The site addressed here, on the beta subunit of a bacterial C-deglycosylation enzyme, posed a problem of charge and hydration. Its strands and loops offered arginine and lysine side chains, a few acids, backbone polar groups and some aliphatic surface, and a binder had to make up for the water it displaced from them. All structures and outcomes below reflect a computational view of the interface, not laboratory measurement.

Target sequence: MLDRECIQSRGFRNVENQGKITGFQFNIRSLYYRGLWLSQLRPATITVDGETFSGDQVTWTISGVTYEQEEILKLGDVHWGLLEPATLTVRKEGGLKPGTHDIELTYQYSSSYFPPAMDTLLSSAPHNRKLILVQ

Starting design, a 64-residue minibinder with two helices: MERLLRKLDRIIEFVQDMIDDVEDEYDKEYSYEIKEIYEEILYYLKKIDDILLKIAERLEKLLQ

A model of the two together, with the target as the first chain:
């Protein structure tokens, strides 16, 4: 029926810290019908206009709490539910210029709740959306 | 020209926000008949979005 958009337009903005633009953010939503526990997630890779960001360049904000990607593996008691928004924040000095941007997101996840030694990792399909950054 | 681009960017932002809103309403809806109407609305909103984005990219190129 409907192919739902993972990447959301609301919340797409540069991020300031003490008057300086330190990066940008955008919202996503989980498309997994049972949701995912954060310990199931593996680090995201984000490509914007051909520039790739990963690792400690990216943080997740879920239910008002911000996590570094390395912290996510420790969070077996935090749930990211179906269609629940999350914010991905990317560290990039100066952020993005106003205008159109091509955003691509890929992340891996454990497909089971088995112990780590029995984990089977899957990758999300690439999520793509062209968004507008207003001043 | 800068004012034209600013207006266009804000219109696009609004359209993209509407797409997000309609998707949210689609996911809450239980009626298959009403869901089909939302799918049609999304089809047209996404076409409008695509057209507006193409115009914006063209104008951005002129200002370089």
């Amino acid at each position: 029926m409907l192919d739902r958009e993972c990447i959301q337009s609301r919340g797409f903005r540069n991020v300031e810290n003490q008057g300086k633009i330190t990066g940008f953010q955008f919202n996503i939503r989980s498309l997994y019908y049972r949701g995912l526990w954060l310990s199931q997630l593996r680090p995201a890779t984000i490509t914007v206009d051909g520039e790739t960001f990963s690792g400690d360049q990216v943080t997740w904000t879920i239910s008002g709490v911000t996590y570094e990607q390395e912290e996510i593996l420790k969070l077996g008691d935090v749930h990211w539910g179906l269609l629940e928004p999350a914010t991905l924040t990317v560290r990039k000095e100066g952020g993005l210029k106003p205008g159109t941007h091509d955003i691509e997101l890929t992340y891996q996840y454990s497909s089971s709740y088995f112990p780590p030694a029995m984990d089977t990792l899957l990758s999300s399909a690439p999520h793509n959306r062209k968004l507008i950054l207003v001043q | 020209m800068e004012r034209l681009l600013r207006k266009l960017d804000r219109i696009i932002e609004f359209v993209q926000d509407m797409i997000d809103d309609v998707e949210d309403e689609y996911d809450k809806e239980y009626s298959y008949e009403i869901k089909e109407i939302y799918e049609e609305i999304l089809y047209y909103l996404k076409k409008i979005d695509d057209i507006l984005l193409k115009i914006a990219e063209r104008l951005e190129k002129l200002l370089q």

Each variant was compared with the template, the best design up to that point.

## Variant 1

R6Q/D20F/E39L/E60I was predicted to make binding deteriorate sharply. No reliable pose emerged, so only the former contacts could be examined. In the first helix, binder D20 had formed hydrogen bonds with target S9 and the R10 backbone and a salt bridge with target R129. In the second, binder E60 had hydrogen-bonded to target T100. Nonpolar side chains could do neither job, a plausible cause of the decline, whereas binder R6 had only grazed the target and E39 had rested against its M1.

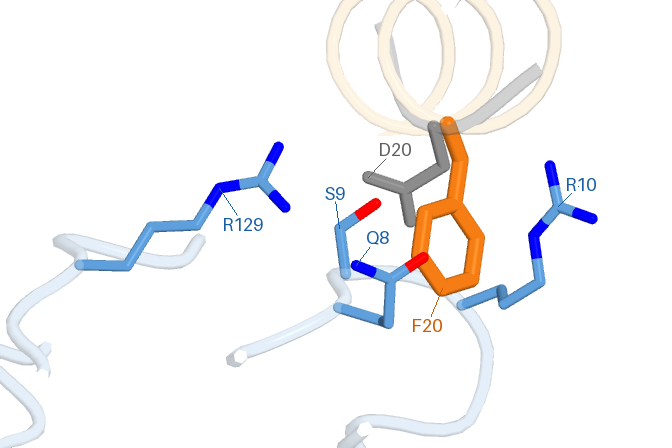
D20F laid onto the earlier pose near target Q8, S9, R10 and R129, with the old side chain gray, the new one orange and target residues blue. Only one of the repeated predictions is pictured each time, with dashes for its possible hydrogen bonds; the discussion ignores those that don't recur across predictions.

## Variant 2

Against the template, D9Q/I12T/E13V/Y26W won on predicted binding, and it became the new template. Binder positions 9, 12 and 13 still lay against target I132, although position 13 lost contact with V134. Removing two carboxylates beside an aliphatic residue may have lowered the cost of desolvation. Further along the first helix, W26 packed against target L2 and R4, where the smaller tyrosine had only brushed M1. Either change could have contributed.

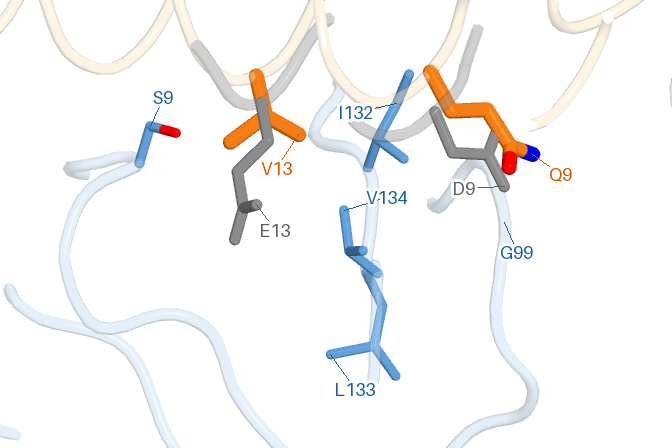
E13V and D9Q with target S9, G99, I132, L133 and V134.

## Variant 3

Introduced into the template, D27S/Q64E preserved predicted binding, and the template was retained. Binder S27 formed a hydrogen bond with target R4 in place of the aspartate's salt bridge and packing, while terminal position 64 made no stable contact in either form. The charge at position 27 therefore appeared dispensable in this setting.

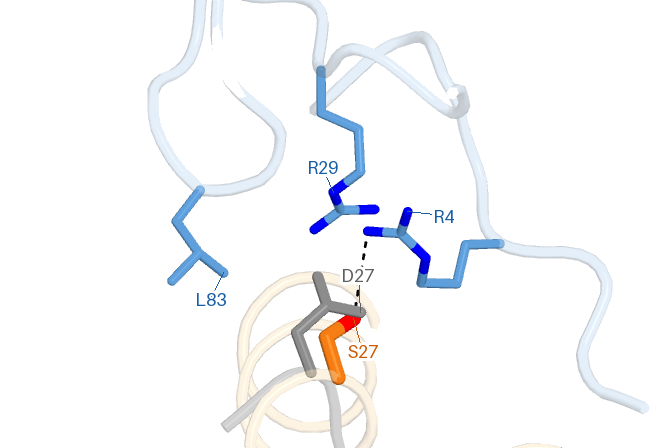
D27S with target R4, R29 and L83.

## Variant 4

With E23A/D27E/L42Y/L53E in place, the binder was predicted to bind less well. Binder E23 had paired with target R29 and hydrogen-bonded to the E5 backbone, and alanine lost both interactions. Binder E53 gained a salt bridge to target K130 but gave up the leucine's packing on I132. E27 kept its bridge to target R4, and Y42 added a hydrogen bond to the target D3 backbone, but these apparently did not offset the losses.

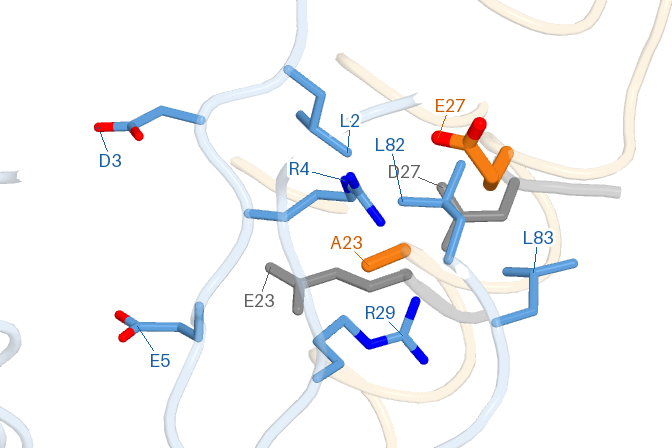
E23A and D27E with target L2, D3, R4, E5, R29, L82 and L83.

## Variant 5

The predicted affinity of I19L/D20E/D21I/E23R was severely compromised. Binder R23 reached the target D3 backbone, but the charge reversal removed the salt bridge to target R29, and I21 lost the bridge to target R10. The longer E20 kept target R129 as a partner but lost hydrogen bonds to R10 and R29, while position 19 remained marginal. Together, the substitutions seemed to dismantle much of the acidic network facing these arginines.

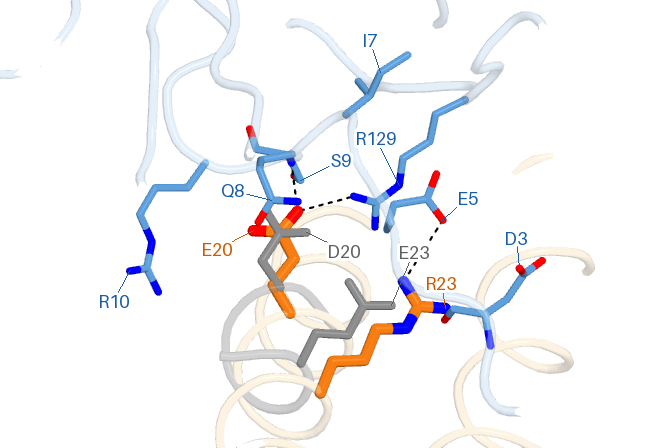
D20E and E23R with target D3, E5, Q8, S9, R10 and R129.

## Variant 6

For R10I/L42F/L53Q/A56E, computed binding fell steeply, and no dependable pose was obtained. Binder L53 had packed on target K130 and I132, with A56 just reaching T100 and I132. Placing a glutamine and a glutamate beside that aliphatic surface may have been costly. Effects from binder position 10, at the edge near target V134, or position 42, against target L2, could not be excluded.

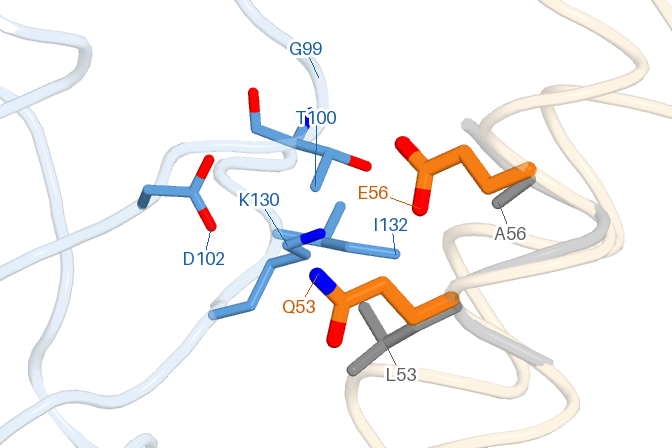
L53Q and A56E laid onto the earlier pose near target G99, T100, D102, K130 and I132.

## Variant 7

Q16S/D21E outperformed the template in modelled binding and was carried forward. Binder S16 kept a backbone hydrogen bond to target R129 but gave up the glutamine's contacts with K130 and L131. Binder E21 lost its salt bridge to target R10, which instead paired with binder D20 and D24. The smaller serine may have let the helix settle, or the rearranged charge pairs may have been more favorable; the two substitutions were not tested separately.

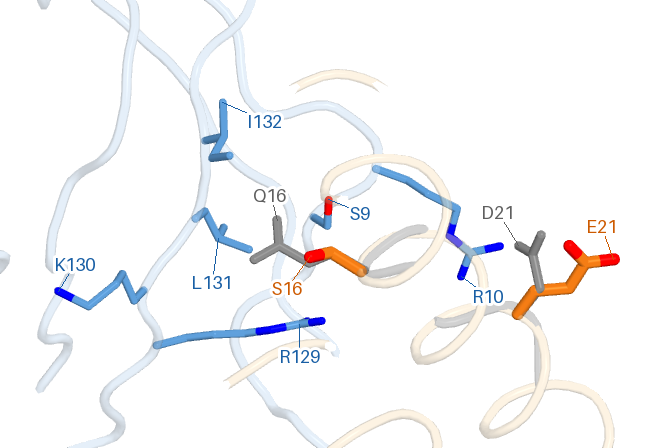
Q16S and D21E with target S9, R10, R129, K130, L131 and I132.

## Variant 8

E23K/D27F/E57H/E60G loosened modelled binding. Binder K23 paired with target E5 instead of R29, and F27 spread over target L2, D3 and R4 but lost the salt bridge to R4. On the second helix, H57 exchanged a bridge to target K130 for a hydrogen bond to T100, and G60 lost its hydrogen bonds to T100. The pose shifted, suggesting that the four acids had collectively helped to position the binder.

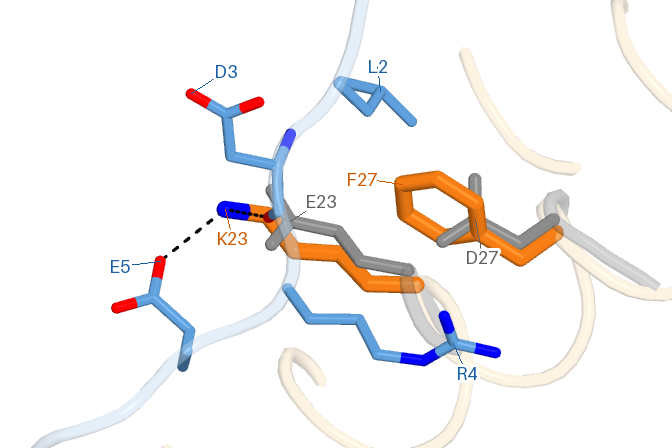
E23K and D27F, with the old binder laid onto the new pose, near target L2, D3, R4 and E5.

## Variant 9

Carrying D17E/E39D/A56R/E57D, the binder was expected to bind far less well, and it could not be placed with confidence. Binder D17 had hydrogen-bonded to target S9 and the R10 backbone, and E57 had paired with target K130, so altered side-chain lengths may have disturbed both. Arginine at binder position 56 also put bulk and positive charge near that lysine. Binder E39 had scarcely reached the target.

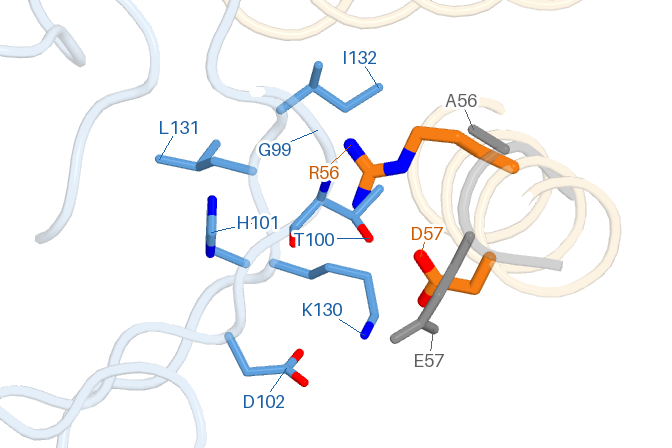
E57D and A56R laid onto the earlier pose near target T100, D102, K130 and I132.

## Variant 10

Predicted affinity was essentially unaltered by D17N/A56V, which was not adopted. Binder N17 reproduced the aspartate's contacts with target S9 and R10, suggesting that shape and hydrogen bonding mattered more here than charge. Binder V56 gained packing on target I132, while L53 lost contact with target L131.

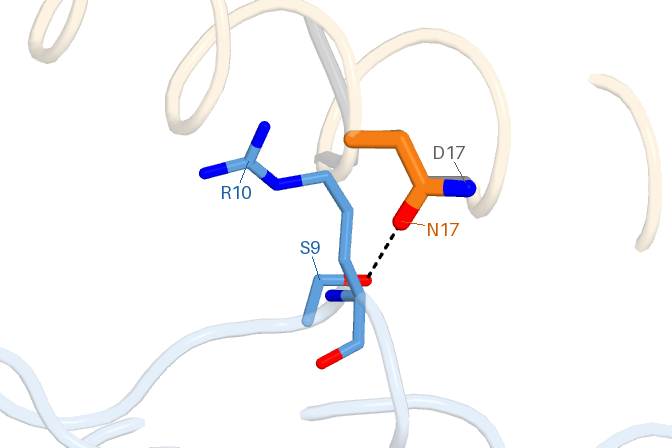
D17N with target S9 and R10.

## Variant 11

With W26Y/E57M, predicted binding declined. Binder Y26 still met target L2 but lacked the indole's packing on R4. Binder M57 lay against target T100 and K130, relieving the glutamate's proximity to the like-charged D102 but sacrificing the salt bridge to K130. The result was consistent with a role for tryptophan, although either loss could explain it.

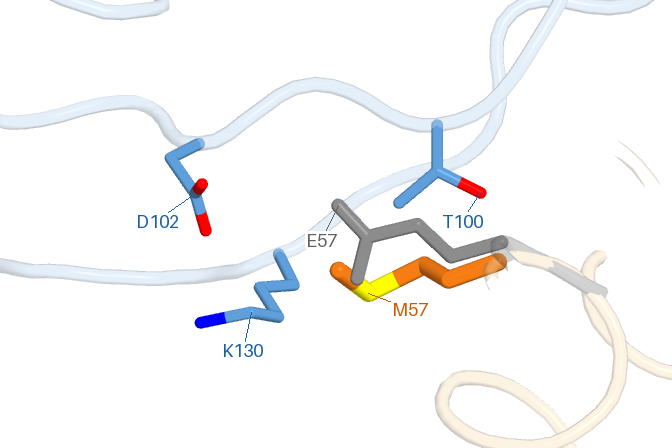
E57M with target T100, D102 and K130.

## Variant 12

Relative to the template, D20E/E23D/D27R/L53K lost on computed binding. Binder E20 kept most of its contacts, and the shorter D23 still paired with target R29 but no longer reached R4 or E5. Binder R27 approached target R4 and R29, and K53 approached target R129. Repulsion between these positive charges offered a reasonable explanation.

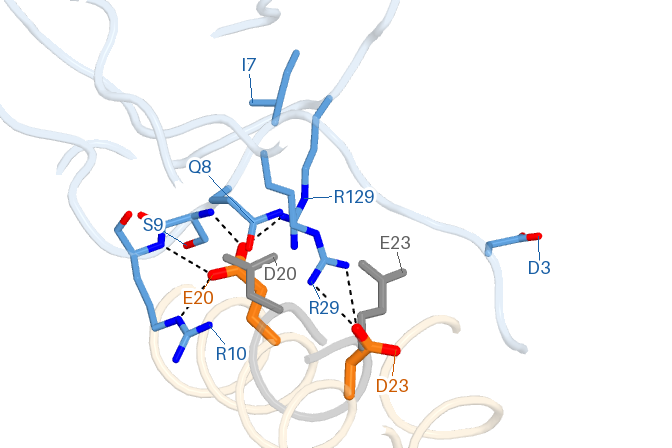
D20E and E23D with target D3, Q8, S9, R10, R29 and R129.

## Variant 13

K7R/T12V/V13E/E21D weakened binding in the prediction. Binder position 7 stayed clear of the target and V12 remained on target I132, but E13 left I132 for V134. Binder D21 recovered its salt bridge to target R10, while D20 and D24 lost theirs. This reversed the rearrangement in variant 7 and suggested that aspartate at position 21 competed for the arginine.

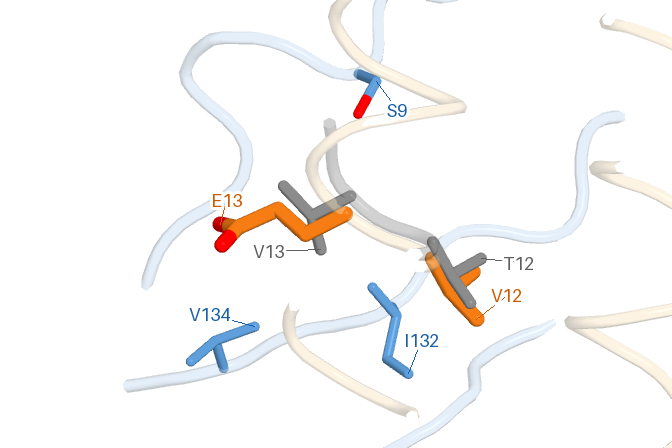
V13E and T12V with target S9, I132 and V134.

## Variant 14

Once Q9R/L42F/L53M/A56L was introduced, binding was expected to be poorer. Binder F42 and M53 kept their predecessors' partners, R9 added contact with target G99, and L56 packed on target T100 and I132. Elsewhere, binder D27 lost packing on target R4, and K46 traded a hydrogen bond to target D3 for a salt bridge to E5. These contacts did not clearly explain the decline.

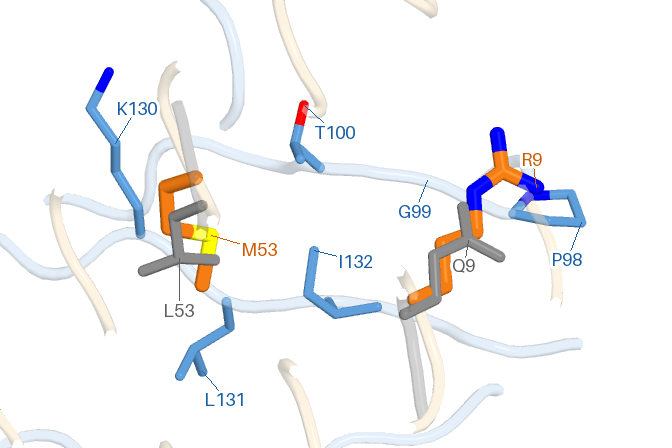
L53M and Q9R with target G99, T100, K130, L131 and I132.

## Variant 15

Q9M/D27S/E57L/E60S greatly reduced computed affinity. Binder M9 remained on target I132, and S27 only grazed target R4 and L83. Neither L57 nor S60 made a stable contact, so the end of the second helix lost its hold on target T100 and K130. Because D27S had been tolerated in variant 3, the loss of the two glutamates was the likelier cause.

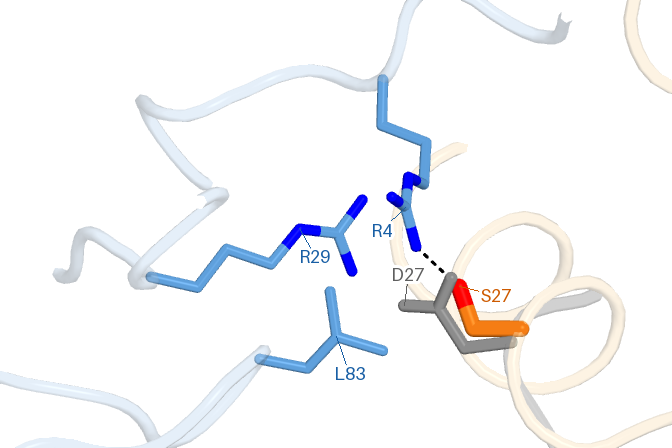
D27S with target R4, R29 and L83.

## Variant 16

For S16Y/I19W/L53E/A56T, predicted binding worsened drastically, and no credible pose remained. Binder S16 and I19 had both lain near target R129, where two large aromatic rings may not have fitted. L53E also put a charge where leucine had covered target K130, L131 and I132, close to the newly polar position 56.

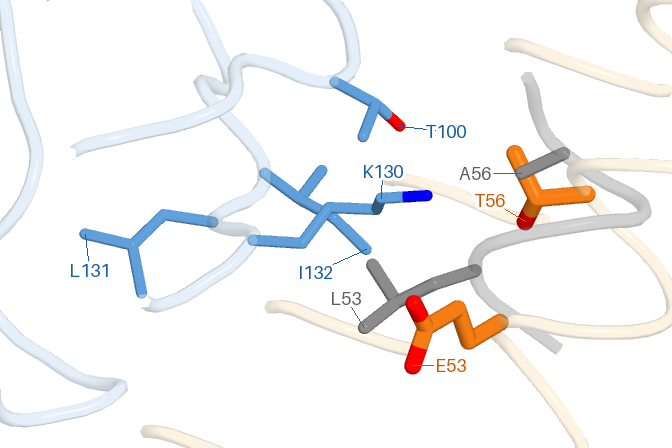
L53E and A56T laid onto the earlier pose near target T100, K130, L131 and I132.

## The final design and the preferences of the site

The best design overall was variant 7, which carried D9Q/I12T/E13V/Q16S/D21E/Y26W relative to the start. Its interface was modelled with confidence, and it was predicted to bind better than the starting design.

Final sequence: MERLLRKLQRITVFVSDMIDEVEDEWDKEYSYEIKEIYEEILYYLKKIDDILLKIAERLEKLLQ

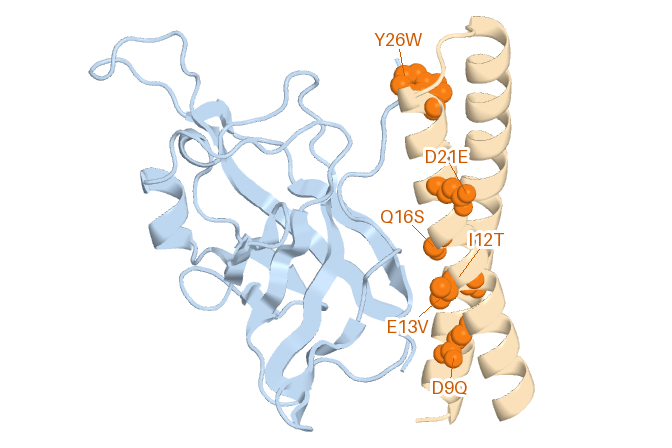
The whole final complex, with the target pale blue, the binder pale orange and the side chains that differ from the start as orange spheres.

The predictions favored an acidic first helix, with binder D20, E23 and D24 engaging target R10, R29 and R129, and E21 leaving R10 to its neighbors. Binder position 17 accepted aspartate or asparagine against target S9 and R10, and position 27 accepted aspartate or serine beside target R4. On the second helix, the preferred designs kept E57 for target K130 and E60 for target T100.

Around this polar core, the predictions favored uncharged binder residues Q9, T12, V13 and L53 against target I132, a small serine at position 16, alanine or valine at 56, and W26 and L42 over target L2. Since the substitutions were made in groups, each preference remained an inference. The changes to avoid appeared to be removing the acids at binder positions 20, 23, 57 and 60, placing positive charge opposite the target's arginines, putting charge against its I132, and adding bulk near its R129.